# Refining a nanobody against MerR2, one mutation at a time

The target was MerR2 from Bacillota, and the starting binder was a 123-residue nanobody. All structures and binding effects described here were computed rather than measured, and may be mistaken.

Target sequence: MEDLTIGQLAQQTGVSRKAIRLYEEKELILPSIKRTGGNYRVYNQEHVFCINGIKQLRSLGVSLEEMKDLIVIFEKNTVEIEPHLQHLLKDKLTKIDEQINELQKLRKHIESYLDSPKEAFNQMEGFKQ

Starting nanobody: EVQLVESGGGLVKPGGSLRLSCAASGFTISQHTMAWFRQAPGKEREFVSAIVLFGNENYADSVKGRFTISRDNAKNSLYLQMNSLRAEDTAVYYCAASPSIWLWSNPEYYGVWGQGTLVTVSS

Structure prediction before any mutation:
Amino acid sequence: MEDLTIGQLAQQTGVSRKAIRLYEEKELILPSIKRTGGNYRVYNQEHVFCINGIKQLRSLGVSLEEMKDLIVIFEKNTVEIEPHLQHLLKDKLTKIDEQINELQKLRKHIESYLDSPKEAFNQMEGFKQ
Amino acid sequence: EVQLVESGGGLVKPGGSLRLSCAASGFTISQHTMAWFRQAPGKEREFVSAIVLFGNENYADSVKGRFTISRDNAKNSLYLQMNSLRAEDTAVYYCAASPSIWLWSNPEYYGVWGQGTLVTVSS
């Protein structure tokens, strides 16, 4: 495995050095990071792969806390991670569908208001003139 | 061109062994989930084994202890060592690759497939 500096890791992943340090502090980066005799961090291609995995989850709206849960499952038993992530993503889809439905109702409401103001007035029996 | 090419299939007696190979070109297997699937006549394609993040190996229960997945990153190749073969292992075996790091057991997660290699286990 080829050793990488944090700058090289950032370049290969397209993730800022600040974000990499945050992920490390949150214990999201696997495997454990080595230090040289100069006490600075050394990374490798497995860390590139790991950070790309973090990016995939972030693009799906998975929070850092939810990622921490997934990492714990991964370390304990990788067989369990797939159904756990599927459940989490299905829950996100359900919430998204609810929001889409509510927005569609609002859209129809606005359309009706704009398209038929005369019919709405005709339905208001209170107009006696 | 992105491609996966399987080889090593053939006819073998029950209890025998075969080693399947899958050569990848156009991409680097070390940065992908790599898997083997199989499809018996009249059945759906089913998961056999995968190598995922950090080299973790995952196996279908039906092949655990008998099959071993491995890869050689320098040769950009994936392998499946199949021991103690049974008649029910008869199928076309497919190599597949996915950018998904977290999901591996469903064929729909895979974007690159080989053409398959036939394994026949018969007396």
């Amino acid at each position: 495995m080829e050793d990488l500096t944090i700058g090289q890791l950032a370049q290969q992943t397209g993730v800022s050095r600040k974000a990499i340090r945050l992920y490390e502090e949150k214990e999201l980066i696997l495997p454990s990071i080595k230090r040289t005799g100069g006490n600075y961090r050394v990374y490798n291609q497995e860390h590139v792969f790991c950070i790309n995995g973090i990016k995939q989850l972030r693009s799906l709206g998975v929070s850092l806390e939810e990622m921490k849960d997934l990492i714990v499952i991964f370390e304990k038993n990788t067989v369990e991670i797939e159904p756990h992530l599927q459940h989490l993503l299905k829950d996100k889809l359900t919430k998204i569908d609810e929001q889409i439905n509510e927005l569609q109702k609002l859209r129809k409401h606005i359309e009706s208001y704009l398209d038929s103001p005369k019919e709405a007035f005709n339905q208001m029996e209170g107009f006696k003139q | 061109e992105v491609q996966l090419v399987e080889s090593g299939g053939g006819l073998v007696k029950p209890g025998g062994s075969l080693r399947l190979s899958c050569a990848a070109s156009g991409f680097t297997i070390s940065q992908h989930t790599m898997a083997w699937f199989r499809q018996a006549p009249g059945k759906e394609r089913e998961f056999v084994s995968a190598i995922v993040l950090f080299g973790n190996e995952n196996y279908a229960d039906s092949v655990k202890g008998r099959f071993t997945i491995s890869r050689d990153n320098a040769k950009n190749s994936l392998y499946l060592q199949m021991n103690s073969l049974r008649a029910e292992d008869t199928a076309v075996y497919y190599c597949a690759a996915s950018p998904s790091i977290w999901l591996w057991s469903n064929p729909e997660y895979y974007g690159v497939w080989g053409q398959g290699t036939l394994v026949t286990v018969s007396s």

Residues are numbered sequentially along each chain, not by an antibody scheme.

The nanobody sat on a mostly helical surface, mainly using its CDR2 and CDR3 loops. In CDR2, Leu53, Phe54 and Asn56 gathered around the target's Phe74. In CDR3, Ile101, Trp102, Leu103 and Trp104 covered a patch that included the target's Phe49, Gly53, Ile81 and Leu85. The binder's Ser105 and Tyr109 hydrogen-bonded to the target's Glu82 and Gln86, respectively.

Each mutant was made from and compared with the current lead, the best design up to that point.

## Trp104Thr

Edited by Trp104Thr, the binder was predicted to bind much less strongly. The tryptophan had rested against the target's Thr78 and Ile81, with its backbone hydrogen-bonded to Glu82. The mutant could not be placed reliably, but threonine was probably too small to cover the same surface. The starting design remained the lead.

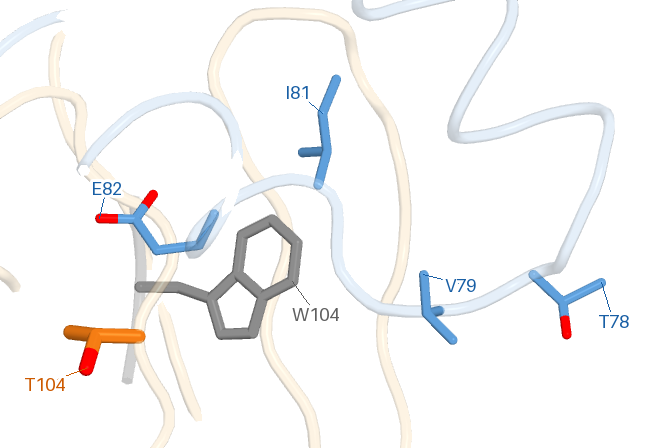
Trp104Thr beside target Thr78, Val79, Ile81 and Glu82, with the old side chain in gray, the new one in orange and target residues in blue. Only one of the repeated predictions is pictured each time, with dashes for its possible hydrogen bonds; the text follows the consensus of the predictions, so the two can differ.

## Ser105Arg

According to the prediction, Ser105Arg made the binder neither clearly better nor worse at holding the target. Serine's hydrogen bonds to the target's Glu82 disappeared, and arginine only grazed Val79 and Glu82. Other contacts shifted, and a new salt bridge from the binder's Arg71 to the target's Glu46 may have helped offset the loss. The mutation was not kept.

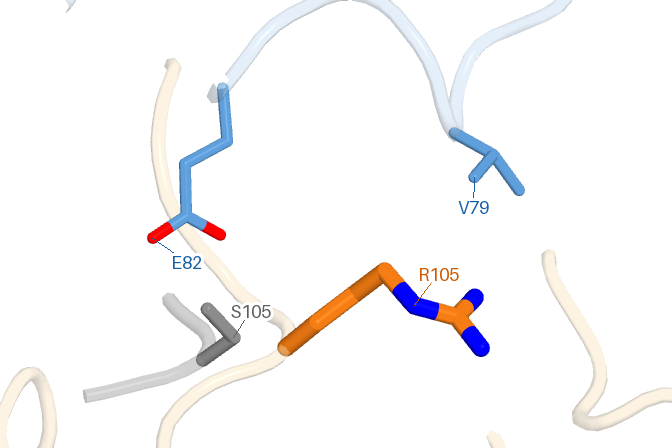
Ser105Arg beside target Val79 and Glu82.

## Gln31Ile

The Gln31Ile form performed worse than the current lead in the prediction. This CDR1 glutamine had only brushed the target's Gln45 and Phe49, and the mutant gave no dependable pose, so the contacts did not explain the drop. Glutamine stayed.

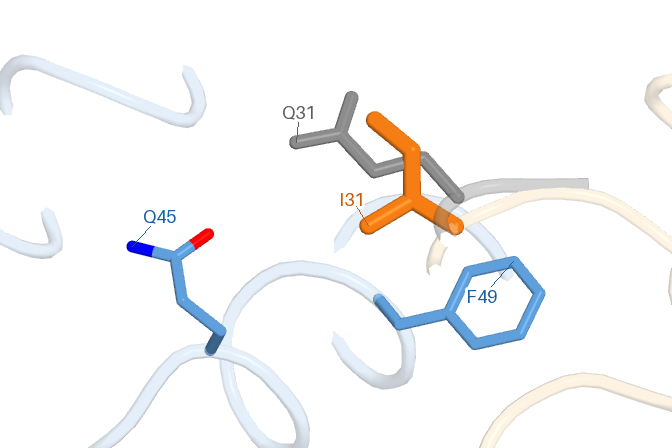
Gln31Ile, laid onto the earlier design's pose, near target Gln45 and Phe49.

## Leu53Ile

Leu53Ile weakened predicted binding and was set aside. Leucine had nestled against the target's Phe49 and Phe74, whereas the mutant's placement was uncertain. Isoleucine is similarly hydrophobic but branches closer to the backbone, which suggested that this site was sensitive to shape.

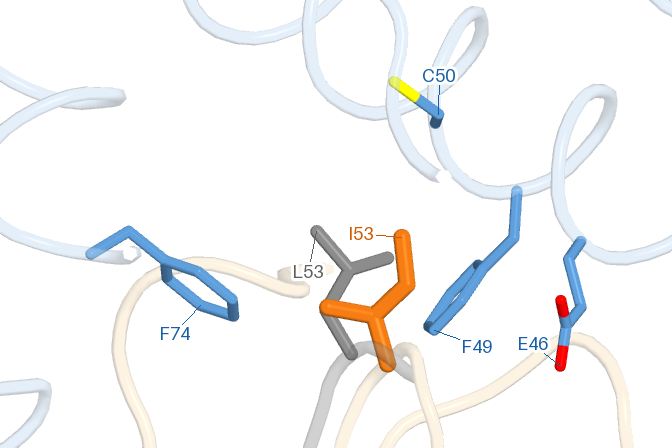
Leu53Ile among target Glu46, Phe49, Cys50 and Phe74.

## Phe54Glu

With Phe54Glu, the modelled complex seemed more tightly bound. Phenylalanine had lain against the target's Leu30, Pro31, Glu46, Cys50 and Phe74. Glutamate instead made a backbone hydrogen bond to Glu46, although this brought like charges close together.

Elsewhere, the binder's Arg71 formed a salt bridge with the target's Glu46, and its Leu53 reached the target's Leu30 and Glu46, while its Ile101 lost contact with the target's Gly53. The benefit may therefore have come from a resettling of the interface more than from the new charge. This mutant became the current lead.

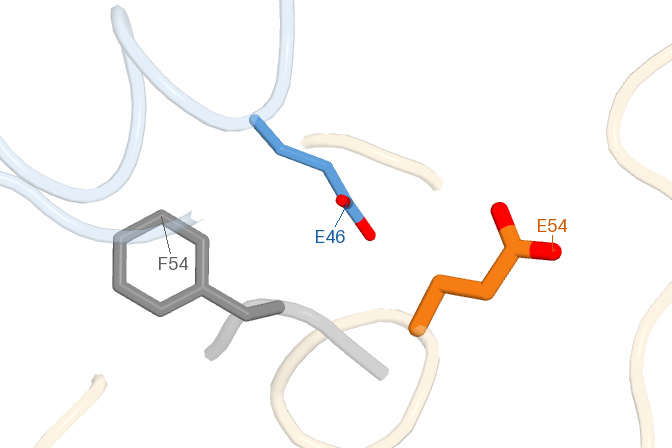
Phe54Glu beside target Glu46, with the old binder laid onto the new pose.

## Asn56Lys

Here Asn56Lys raised predicted binding. Lysine kept asparagine's contact with the target's Phe74 and added both a salt bridge to Glu75 and a hydrogen bond to that residue's backbone. A longer, positive side chain plausibly suited this acidic neighbour. The mutation was carried forward with Phe54Glu.

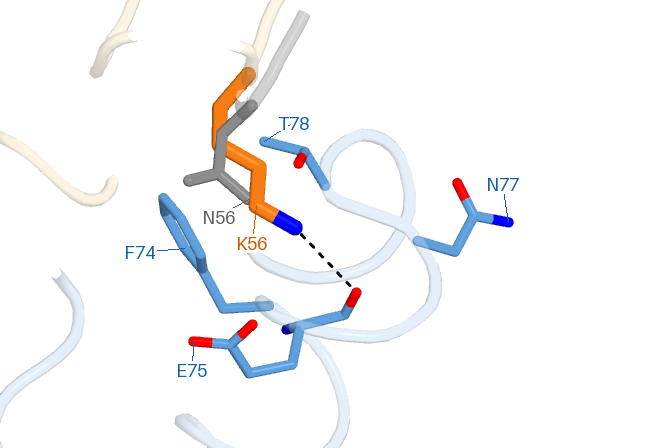
Asn56Lys near target Phe74, Glu75, Asn77 and Thr78.

## Leu103Asp

Once edited by Leu103Asp, the binder was expected to bind far less strongly. Leucine had leaned on the target's Glu82 and Leu85, and no trustworthy pose emerged for the mutant. Aspartate would remove hydrophobic surface and put a negative charge near Glu82, either of which could have hurt. Leucine was retained.

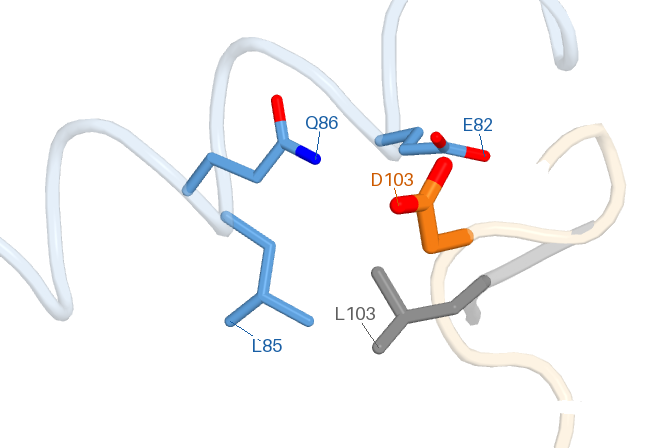
Leu103Asp, laid onto the earlier design's pose, near target Glu82, Leu85 and Gln86.

## Asn58Lys

By the prediction, Asn58Lys left the binder worse at holding the target. Asparagine's contact with the target's Thr78 gave way to a hydrogen bond with Asn77. Meanwhile, the binder's Lys56 and Tyr109 lost hydrogen bonds to the target's Glu75 and Glu82, and its Trp104 parted from the target's Val79. These losses apparently outweighed the new bond, and the lead was unchanged.

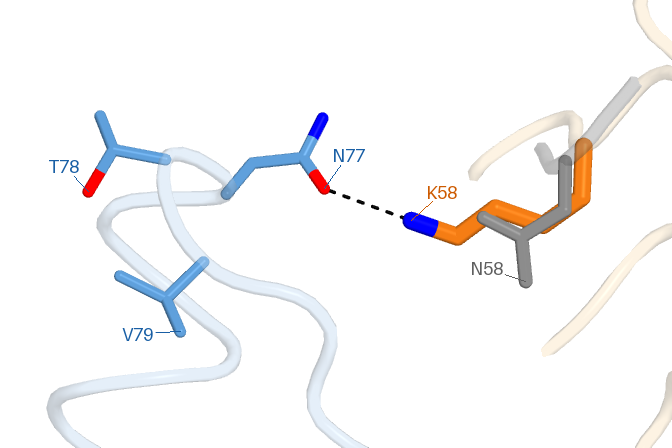
Asn58Lys beside target Asn77, Thr78 and Val79.

## Trp102His

Against the target, the Trp102His form was computed to perform far worse than the current lead. Tryptophan had spanned the target's Gly53, Leu57, Ile71, Ile81 and Leu85 and hydrogen-bonded to the Gly53 backbone. The mutant had no reliable placement, but the smaller, more polar histidine probably could not fill this hydrophobic site. Tryptophan stayed.

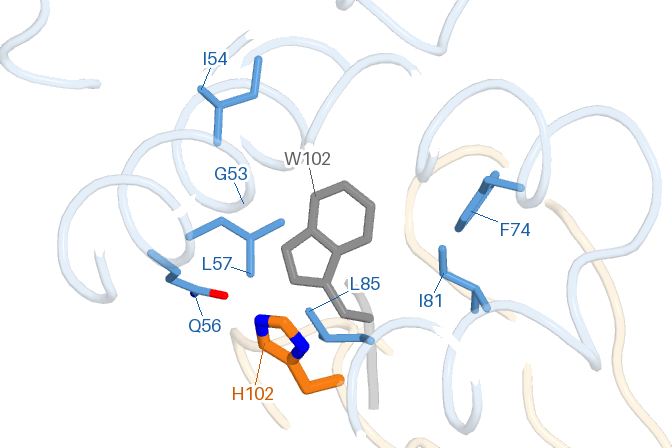
Trp102His, laid onto the earlier design's pose, among target residues including Gly53, Leu57, Ile81 and Leu85.

## Lys56Arg

Lys56Arg weakened computed binding and was dropped. Arginine lay against the target's Phe74 and Glu75 but made neither lysine's salt bridge nor its hydrogen bond. Positive charge alone thus seemed insufficient, and the geometry of the charged group probably mattered too.

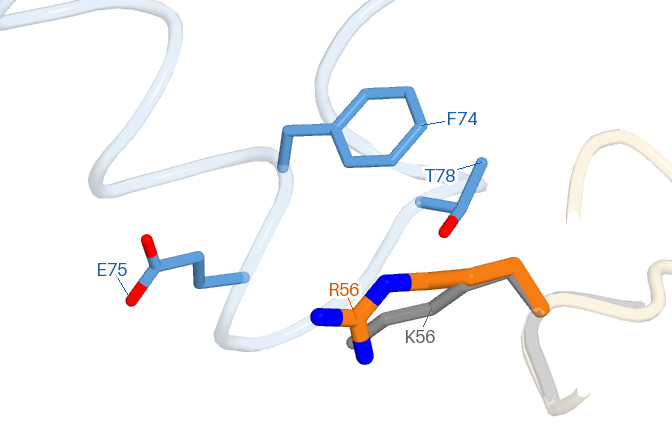
Lys56Arg beside target Phe74, Glu75 and Thr78.

## Leu53Tyr

With Leu53Tyr, the predicted complex seemed more loosely bound. Tyrosine kept leucine's contacts with the target's Leu30 and Glu46 but exchanged Phe74 for Pro31. Although CDR3 gained some packing, the binder's Val52 also left the target's Phe74, and its Lys56 lost its bonds to the target's Glu75. The bulky ring may have displaced CDR2. Leucine was kept, having outperformed both an isomer and a larger aromatic residue.

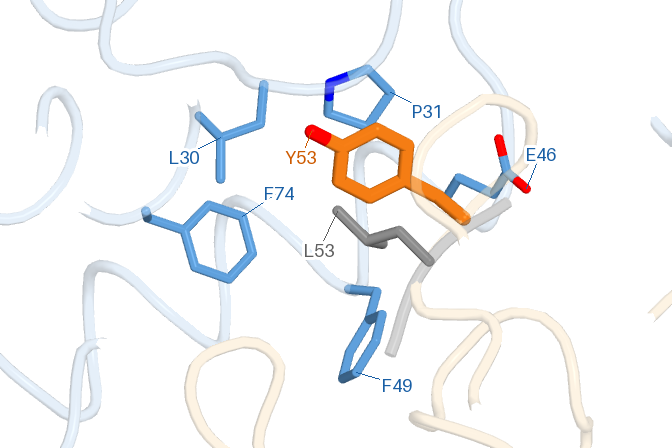
Leu53Tyr among target Leu30, Pro31, Glu46, Phe49 and Phe74.

## Val52Ile

Here Val52Ile raised modelled binding. Both side chains touched the target's Phe74, so the contact changes lay with their neighbours. The binder's Leu53 gained the target's Phe49 and Cys50, while its Glu54 reached the target's Leu30 and no longer held its charge close to Glu46.

The extra methylene group may have seated the loop better, even though the binder's Lys56 lost its hydrogen bond to the target's Glu75 and its Asn58 left the target's Thr78. This mutant became the current lead.

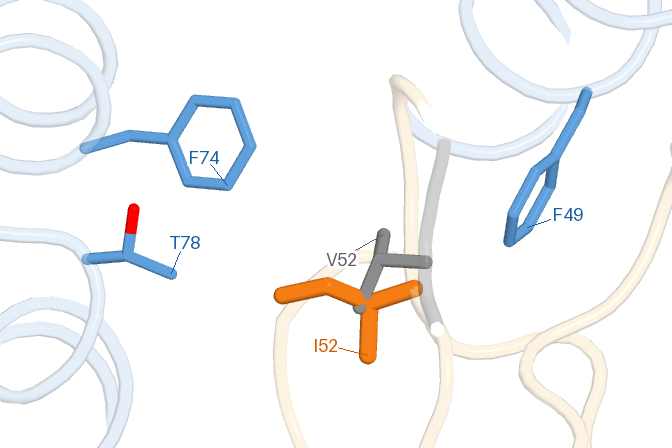
Val52Ile near target Phe49, Phe74 and Thr78.

## Pro99Gln

Carrying Pro99Gln, the binder was predicted to bind much less strongly. Proline and glutamine both merely skimmed the target's Phe49 and Gln56, so the contacts offered no explanation. Proline restricts the backbone and may have helped hold CDR3 in shape. It was retained.

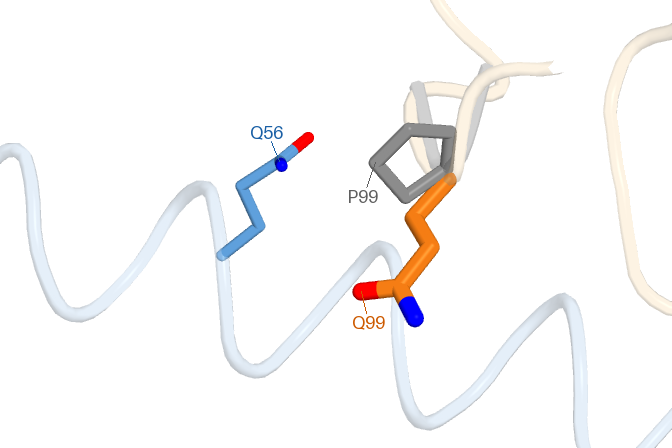
Pro99Gln beside target Gln56.

## Ile101Lys

According to the prediction, Ile101Lys made the binder far worse at holding the target. Isoleucine had sat against the target's Phe49 and Gly53, and the mutant could not be positioned with confidence. Burying a charge on that nonpolar surface would probably be costly. The lead stayed as it was.

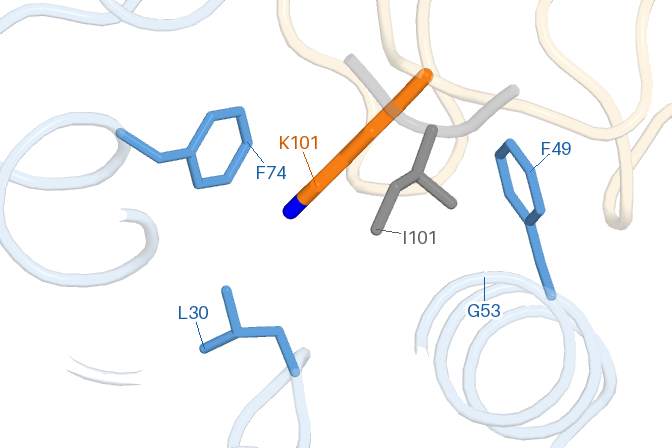
Ile101Lys, laid onto the earlier design's pose, near target Leu30, Phe49, Gly53 and Phe74.

## Ser100Tyr

The Ser100Tyr form was predicted to perform roughly on a par with the current lead. Neither residue made more than glancing contact with the target's Phe49 and Gln56, suggesting that there was room for a ring but little for it to grip. The mutation was not adopted.

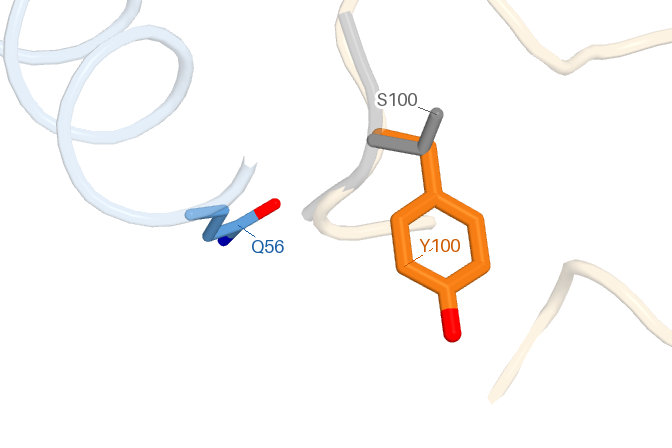
Ser100Tyr beside target Gln56.

## The resulting design

The best design combined Val52Ile, Phe54Glu and Asn56Lys, all in CDR2. Its predicted binding was far better than that of the start, and its interface was modelled with moderate confidence.

Final nanobody: EVQLVESGGGLVKPGGSLRLSCAASGFTISQHTMAWFRQAPGKEREFVSAIILEGKENYADSVKGRFTISRDNAKNSLYLQMNSLRAEDTAVYYCAASPSIWLWSNPEYYGVWGQGTLVTVSS

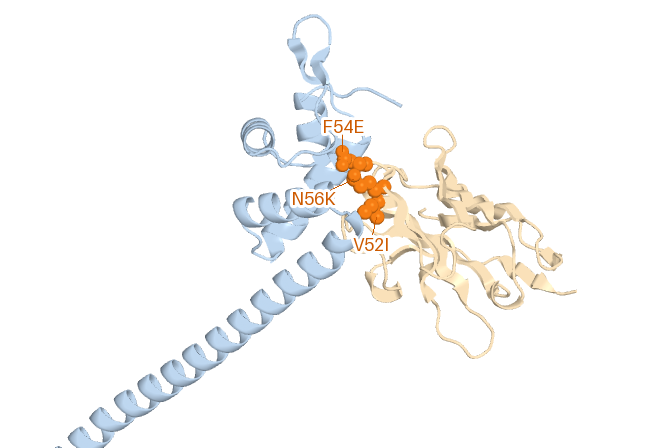
The whole final complex, with the target in pale blue, the binder in pale orange and the side chains that differ from the start as orange spheres.

## What MerR2 wanted from a binder

The predictions favored a hydrophobic stretch in CDR3: Ile101 on the target's Phe49 and Gly53, Trp102 among its Leu57, Ile71 and Ile81, Leu103 on its Leu85, and Trp104 along its Val79, Ile81 and Glu82. The charged or smaller polar replacements tried in this stretch all fared far worse, as did glutamine in place of the binder's Pro99. Binder positions 100 and 105 each tolerated a larger residue without clear gain.

In CDR2, the predictions favored aliphatic Ile52 and Leu53 against the target's Phe74. They preferred glutamate to phenylalanine at position 54, where the loop backbone joined framework Arg71 in engaging the target's Glu46. Lysine was the best residue tried at binder position 56, although in the final model it lay against the target's Phe74 and Thr78, without a clear salt bridge to Glu75.

The predictions argued against isoleucine at binder position 31 and lysine at 58. They also argued against assuming that similar side chains are interchangeable, since both Leu53Ile and Lys56Arg lowered computed binding.